User: How does this 94-residue minibinder sit on thioredoxin domain-containing protein 17 from Lymnaeoidea?

Target: MNMVRTISVHGYEALTKALSGIQGSVYILFSGSQDEYGVSWCPDCVKAEPVINKNLEKAPSDATFIHCHVGDRNYWKKQDNEFRKDPKFLVKCVPTLLKFGSPQRLEEEQLFKDDLIQMMFEED

Starting binder: MKEERERLFRKLFKIAIWYALQYEDLSDEEIKSLAKIASFLSKGGKIENLYEKVKKFKALLKLLKMYLSGYSYEEAKKWRDEYFKKKKKEKENR

Modelled complex:
Amino acid sequence: MNMVRTISVHGYEALTKALSGIQGSVYILFSGSQDEYGVSWCPDCVKAEPVINKNLEKAPSDATFIHCHVGDRNYWKKQDNEFRKDPKFLVKCVPTLLKFGSPQRLEEEQLFKDDLIQMMFEED
Amino acid sequence: MKEERERLFRKLFKIAIWYALQYEDLSDEEIKSLAKIASFLSKGGKIENLYEKVKKFKALLKLLKMYLSGYSYEEAKKWRDEYFKKKKKEKENR
Repeated sequence: MNMVRTISVHGYEALTKALSGIQGSVYILFSGSQDEYGVSWCPDCVKAEPVINKNLEKAPSDATFIHCHVGDRNYWKKQDNEFRKDPKFLVKCVPTLLKFGSPQRLEEEQLFKDDLIQMMFEED
Repeated sequence: MKEERERLFRKLFKIAIWYALQYEDLSDEEIKSLAKIASFLSKGGKIENLYEKVKKFKALLKLLKMYLSGYSYEEAKKWRDEYFKKKKKEKENR
């Protein structure tokens, strides 16, 4: 029994670099970056993280889960930042969990719901 | 082939559920029902058995009627995409 591979990346360039060469399904959580105490500036991200982590065992074992820390609040607020502009992501808010390469995504308070996170991880 | 059309329509329904979660105003009960429908489809549930599950969801019901009436995947996909494009615009204008 294998757990889903998890990695953390910080910023847009690190995310795009990490995506190269990954096999299988890729799930990406976009969240506000953490301060020196490990606390995200994004309250909803803090609330969503334990719910998502609790459900990671339900992810396909051959998938990769990427926790992407988008940057500080000032960077995120810029409407022309890379995460908002890139057609591969088009992230509008944090937290966002998406299945890379598909229209499947959950945003904000949806990520407080176990059954929606589990639905994201179900394979067809 | 019929098997291929059914497979494509299952995907079409599942994506419609994801669009509904993003662009429609849904109660907690409706969200739970959509999750159950998605699970039913993921487990190989037959599309012709969807009526009772989808009859209260306008977009899903329309797609089911298109499937049962012999519409192609491309025709149904075009309708779905246009319907949710309109819903997205309505949400953005609020």

Expert: On binder helix 1, Trp18 lies against target Gln104, Arg105, Leu106, Met119 and Met120, while Ile15 and Tyr19 meet the target's loop residue Pro103. Helix 2 rests on the target's helical Leu116 and Met119. Nothing here has been made or tested; structures and outcomes alike are computed.

User: Binder Leu41, in helix 2, has no lasting target contact. Would L41A outcompete the starting design?

Expert: Plausibly not; they look evenly matched. Alanine also stays clear of the target, so the start remains the current lead.

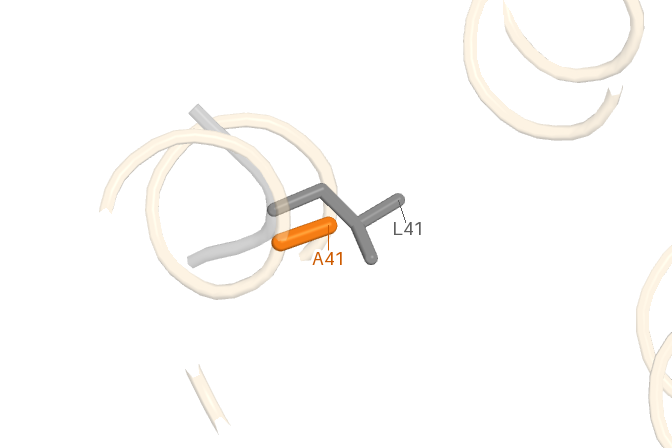
L41A, overlaid on the new pose, with the old side chain gray, the new orange, and no target residue (blue elsewhere) near enough to draw. Throughout, dashed lines are the polar contacts of just the one model drawn; the text follows the consensus of the predictions, so the two can differ.

User: Binder Gln22 hydrogen-bonds to target Pro103's backbone and touches Arg105; binder Lys32 and Leu34 graze target Asp115 and Met119, respectively. How would Q22M/K32P/L34I fare?

Expert: Likely far worse, with no reliable pose. Methionine cannot donate that hydrogen bond, and proline may disrupt helix 2, but their effects cannot be separated.

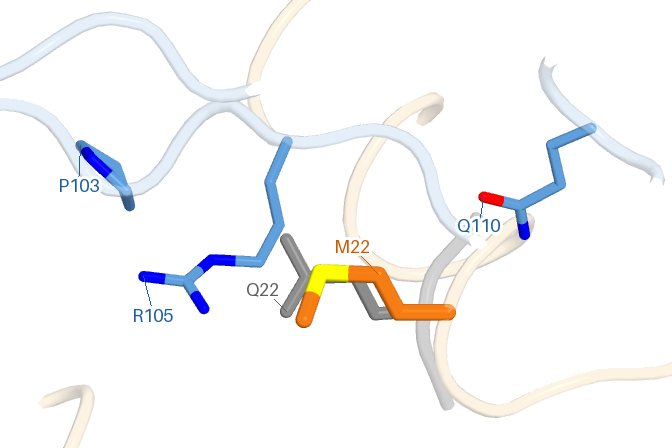
Q22M with target Pro103, Arg105 and Gln110.

User: Binder Lys14, in helix 1, forms a salt bridge with target Asp124. Verdict on K14G?

Expert: Predicted to be detrimental, leaving the pose uncertain. Glycine removes the positive charge and may loosen the helix.

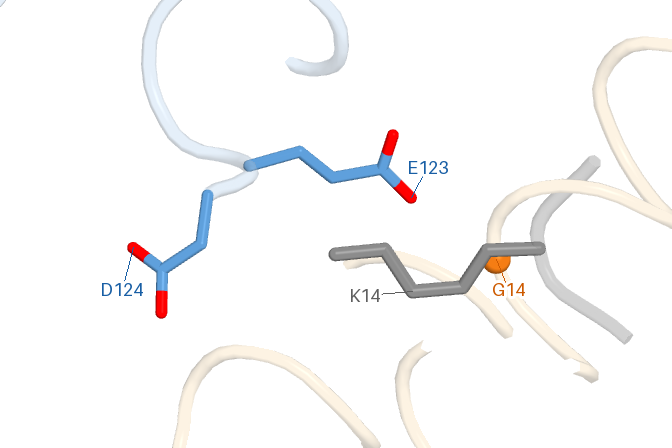
K14G with target Glu123 and Asp124.

User: Binder Ala35, in helix 2, brushes target Met119. Could A35F weaken the interaction?

Expert: Unlikely; predicted binding stays similar. Phenylalanine reaches target Leu106, Gln110 and Leu116, but the pose shifts and binder Ile15 leaves target Pro103. Gains may offset losses, and the mutation is dropped.

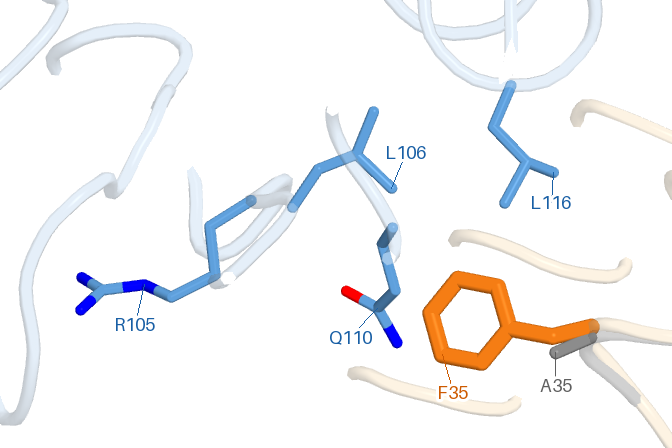
A35F, overlaid on the new pose, with target Arg105, Leu106, Gln110 and Leu116.

User: Binder Leu34 only skims target Met119. How does L34Y affect recognition?

Expert: Predicted recognition is essentially the same. Tyrosine remains just as peripheral, so the current lead stands.

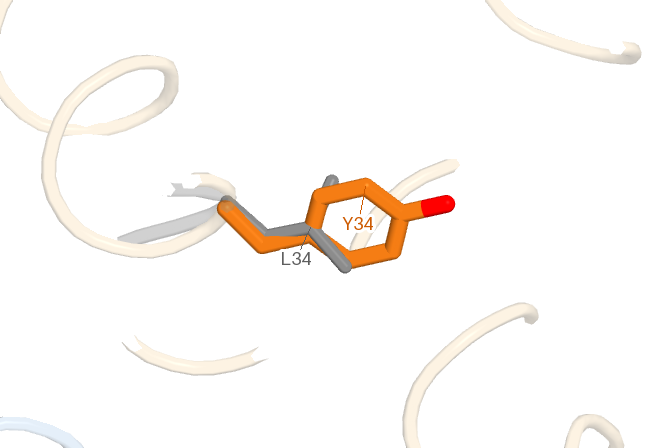
L34Y, with no target residue near enough to draw.

User: Binder Ala38, in helix 2, rests against target Met119. Would A38S be a stronger or weaker candidate?

Expert: Much stronger, the predictions suggest, and it becomes the current lead. Serine keeps that contact and hydrogen-bonds to target Glu122, which binder Lys14 and Ser42 now also engage. Binder Ile17 reaches target Met119 too. A small hydroxyl seems to organise a polar network around the carboxylate.

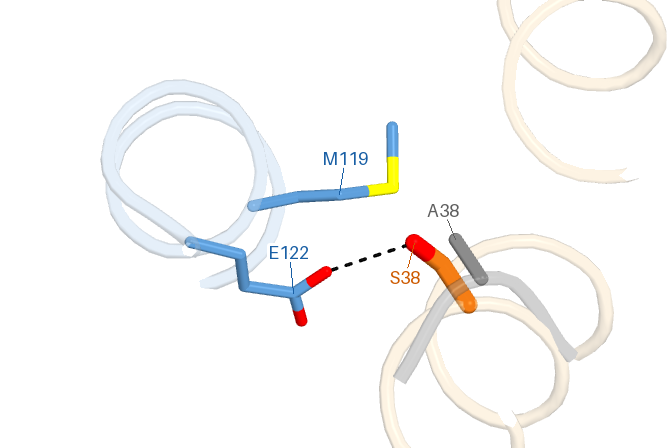
A38S with target Met119 and Glu122.

User: Binder Gln22, in helix 1, still bonds to target Pro103's backbone. Would Q22V outcompete the current lead?

Expert: No, plausibly it would lose heavily. Valine merely grazes target Arg105, and binder Lys14 loses its bridge to target Asp124. The glutamine's hydrogen bond may help position the helix.

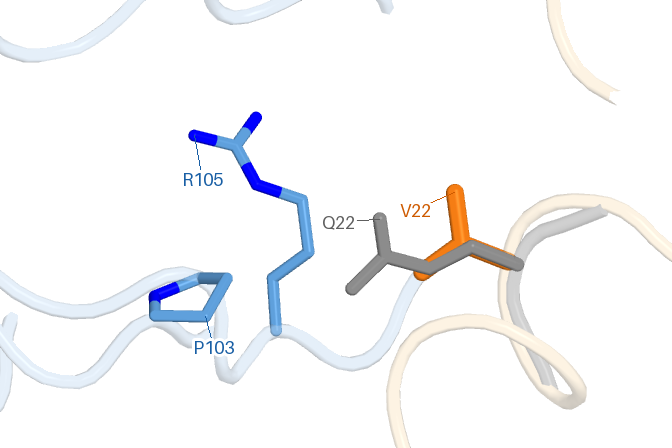
Q22V with target Pro103 and Arg105.

User: Binder Ser39, in helix 2, scarcely reaches target Glu122. How would S39H fare?

Expert: Likely on par, so it is not kept. A backbone hydrogen bond to target Glu122 appears, perhaps offset by helix 1 losing contacts with target Arg105 and Gln110.

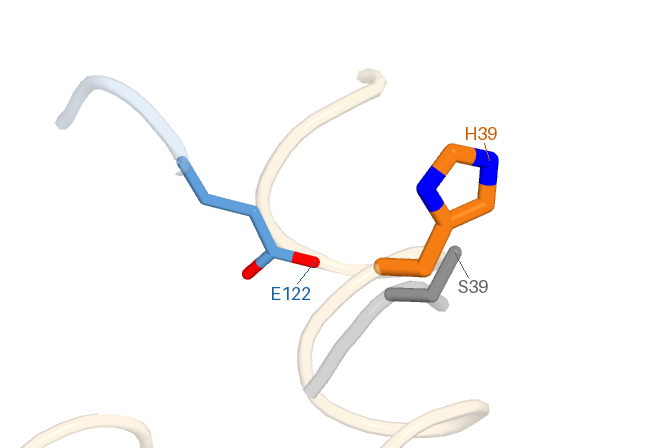
S39H with target Glu122.

User: Binder Leu21 contacts target Gln110 and Leu116, while binder Ser38 bonds to target Glu122 and Ser39 brushes it. Verdict on L21Q/S38L/S39R?

Expert: Severely detrimental in the prediction, with no convincing pose. Losing the Ser38 hydroxyl could contribute, though no mutation is tested alone.

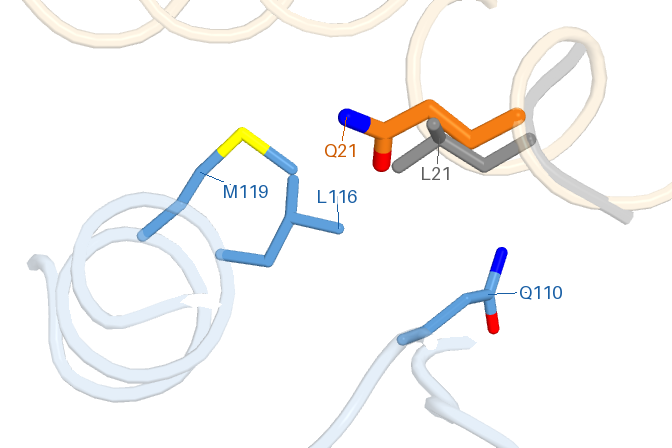
L21Q, overlaid on the earlier pose, with target Gln110, Leu116 and Met119.

User: Binder Tyr19 and Gln22 contact target Pro103, and binder Ser38 meets target Met119 and Glu122. Could Y19V/Q22D/S38Y weaken the interaction?

Expert: Yes, predicted binding falls sharply. Both Pro103 contacts vanish, and binder Tyr38 touches target Glu122 without hydrogen-bonding. Any of these losses could matter.

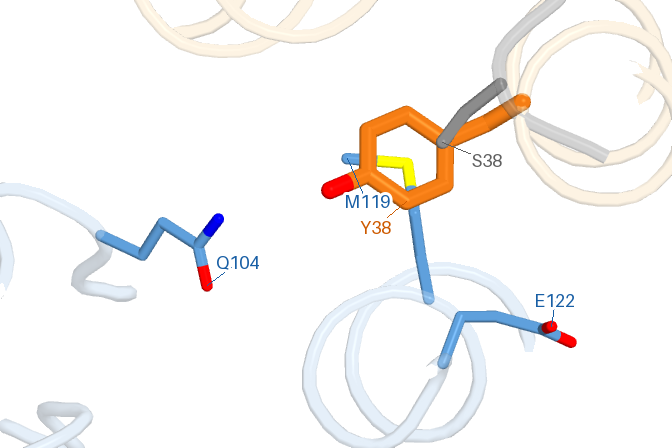
S38Y with target Gln104, Met119 and Glu122.

User: Binder Lys14 bridges target Glu122 and Asp124, Gln22 bonds to target Pro103, and Lys32 skims target Asp115. How does K14A/Q22N/K32I affect recognition?

Expert: Predicted recognition suffers greatly, and no dependable pose emerges. Lost salt bridges and a shorter amide are plausible causes, though neither is isolated.

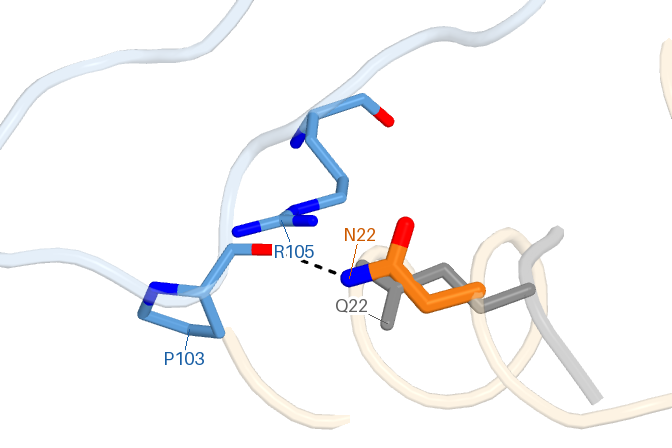
Q22N with target Pro103 and Arg105.

User: Binder Ser42, in helix 2, hydrogen-bonds to target Glu122. Would S42N be stronger or weaker?

Expert: Much weaker, as modelled. Asparagine keeps that bond, but binder Ser38 loses its own. The larger side chain may disturb the geometry that lets both share the carboxylate.

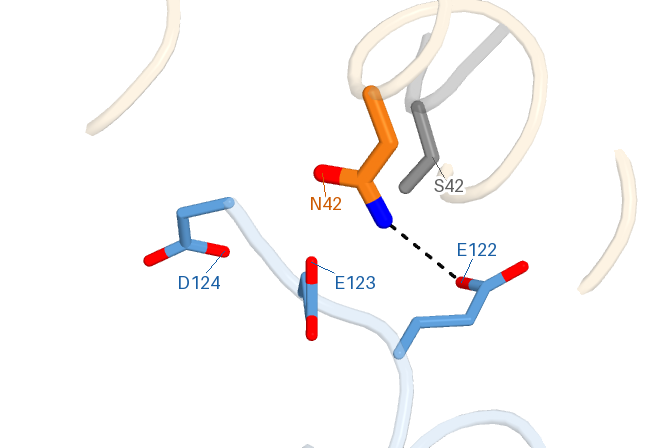
S42N with target Glu122, Glu123 and Asp124.

User: Binder Trp18 spans target Gln104 through Leu106, plus Met119 and Met120. Would W18Y outcompete the current lead?

Expert: Yes, plausibly it would, and it is carried forward. Tyrosine gives up target Arg105 but keeps the other contacts and hydrogen-bonds to both methionines' backbones. Binder Ile15 also gains target Gln104. The hydroxyl probably anchors a ring that still packs well.

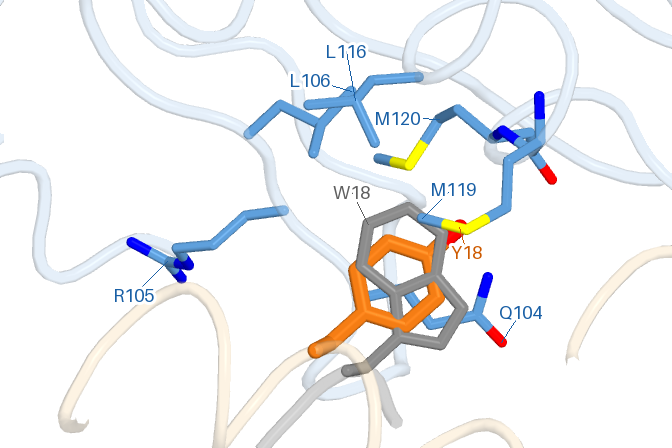
W18Y with target Gln104, Arg105, Leu106, Leu116, Met119 and Met120.

User: Binder Ser39 still only brushes target Glu122. How would S39H fare in this background?

Expert: Likely on par again. The backbone hydrogen bond to Glu122 returns but apparently adds little, and the current lead stands.

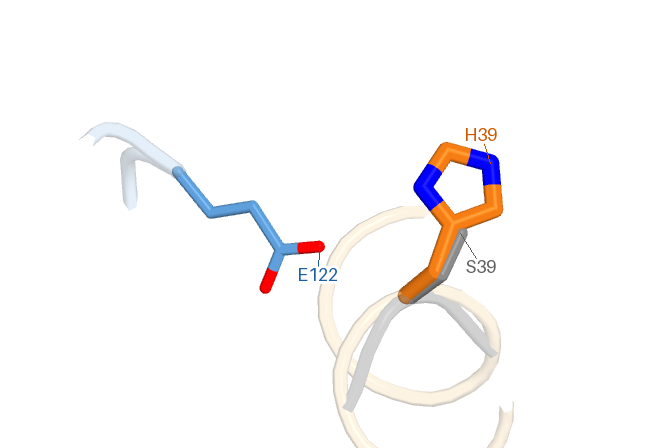
S39H with target Glu122.

User: Binder Ile15, in helix 1, lies against target Pro103 and Gln104. Verdict on I15A?

Expert: Predicted to be strongly detrimental. Alanine retains only Pro103, and binder Ile17 loses target Met119. Isoleucine's bulk probably helps seat the helix on the target loop.

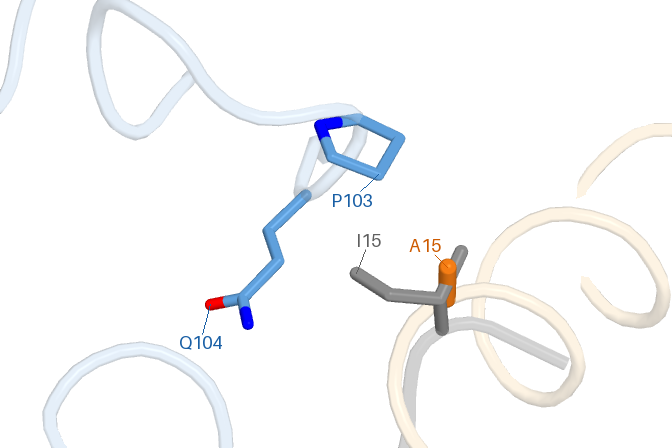
I15A with target Pro103 and Gln104.

User: Binder Ala35 lightly touches target Asp115, Leu116 and Met119, Ser39 grazes target Glu122, and Lys62, in binder helix 4, has no lasting contact. Could A35V/S39H/K62E weaken the interaction?

Expert: Unlikely; it is predicted to strengthen it, and this becomes the current lead. Val35 settles against target Asp115 and Met119, His39 hydrogen-bonds to target Glu122, and Glu62 stays off the interface. Since S39H alone looks neutral, valine's packing may contribute, but the credit belongs to the combination.

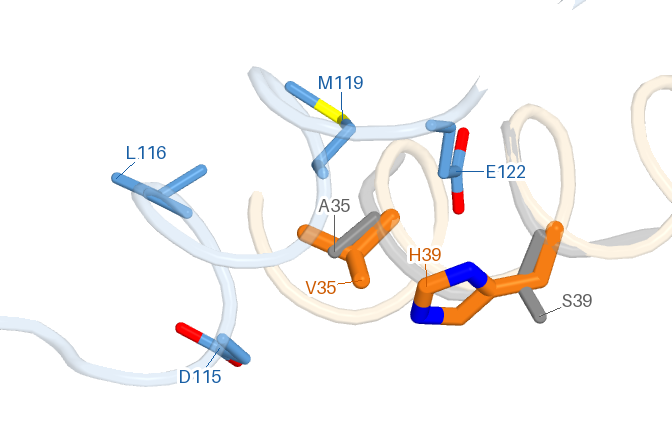
A35V and S39H with target Asp115, Leu116, Met119 and Glu122.

User: Which design comes out best overall?

Expert: The one carrying W18Y/A35V/A38S/S39H/K62E, predicted to be far better than the start, with a confidently modelled interface.

Final binder: MKEERERLFRKLFKIAIYYALQYEDLSDEEIKSLVKISHFLSKGGKIENLYEKVKKFKALLELLKMYLSGYSYEEAKKWRDEYFKKKKKEKENR

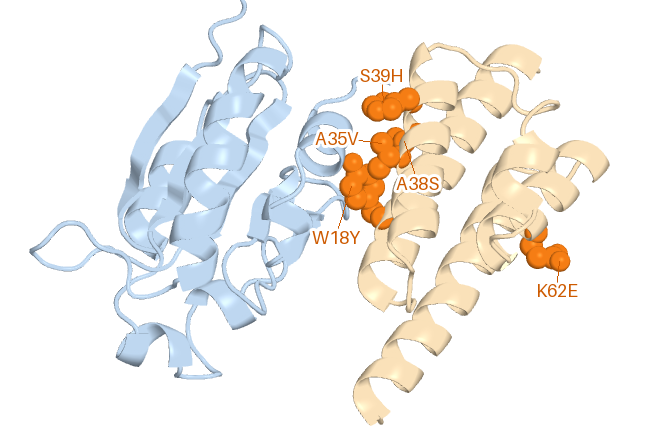
The final complex, with the target pale blue, the binder pale orange and side chains that differ from the start as orange spheres.

User: What does this target want from a binder?

Expert: The predictions favor small hydroxyl side chains at binder positions 38 and 42 around target Glu122, with Lys14 bridging that residue and target Asp124. They prefer tyrosine at 18, combining packing with bonds to the target's Met119 and Met120 backbone, and hydrophobic bulk at 15 against the target's Pro103 loop. Binder Val35 and His39 are favored as a set with Glu62.

Binder Gln22 is worth keeping: every design replacing it fares far worse, although its hydrogen bond is not among the final design's contacts. Positions 34 and 41 tolerate the single mutations tried. The predictions discourage stripping the side chain at 14, shrinking 15, or putting larger residues in place of the serines at 38 and 42, though the evidence against bulk at 38 comes only from combined mutations.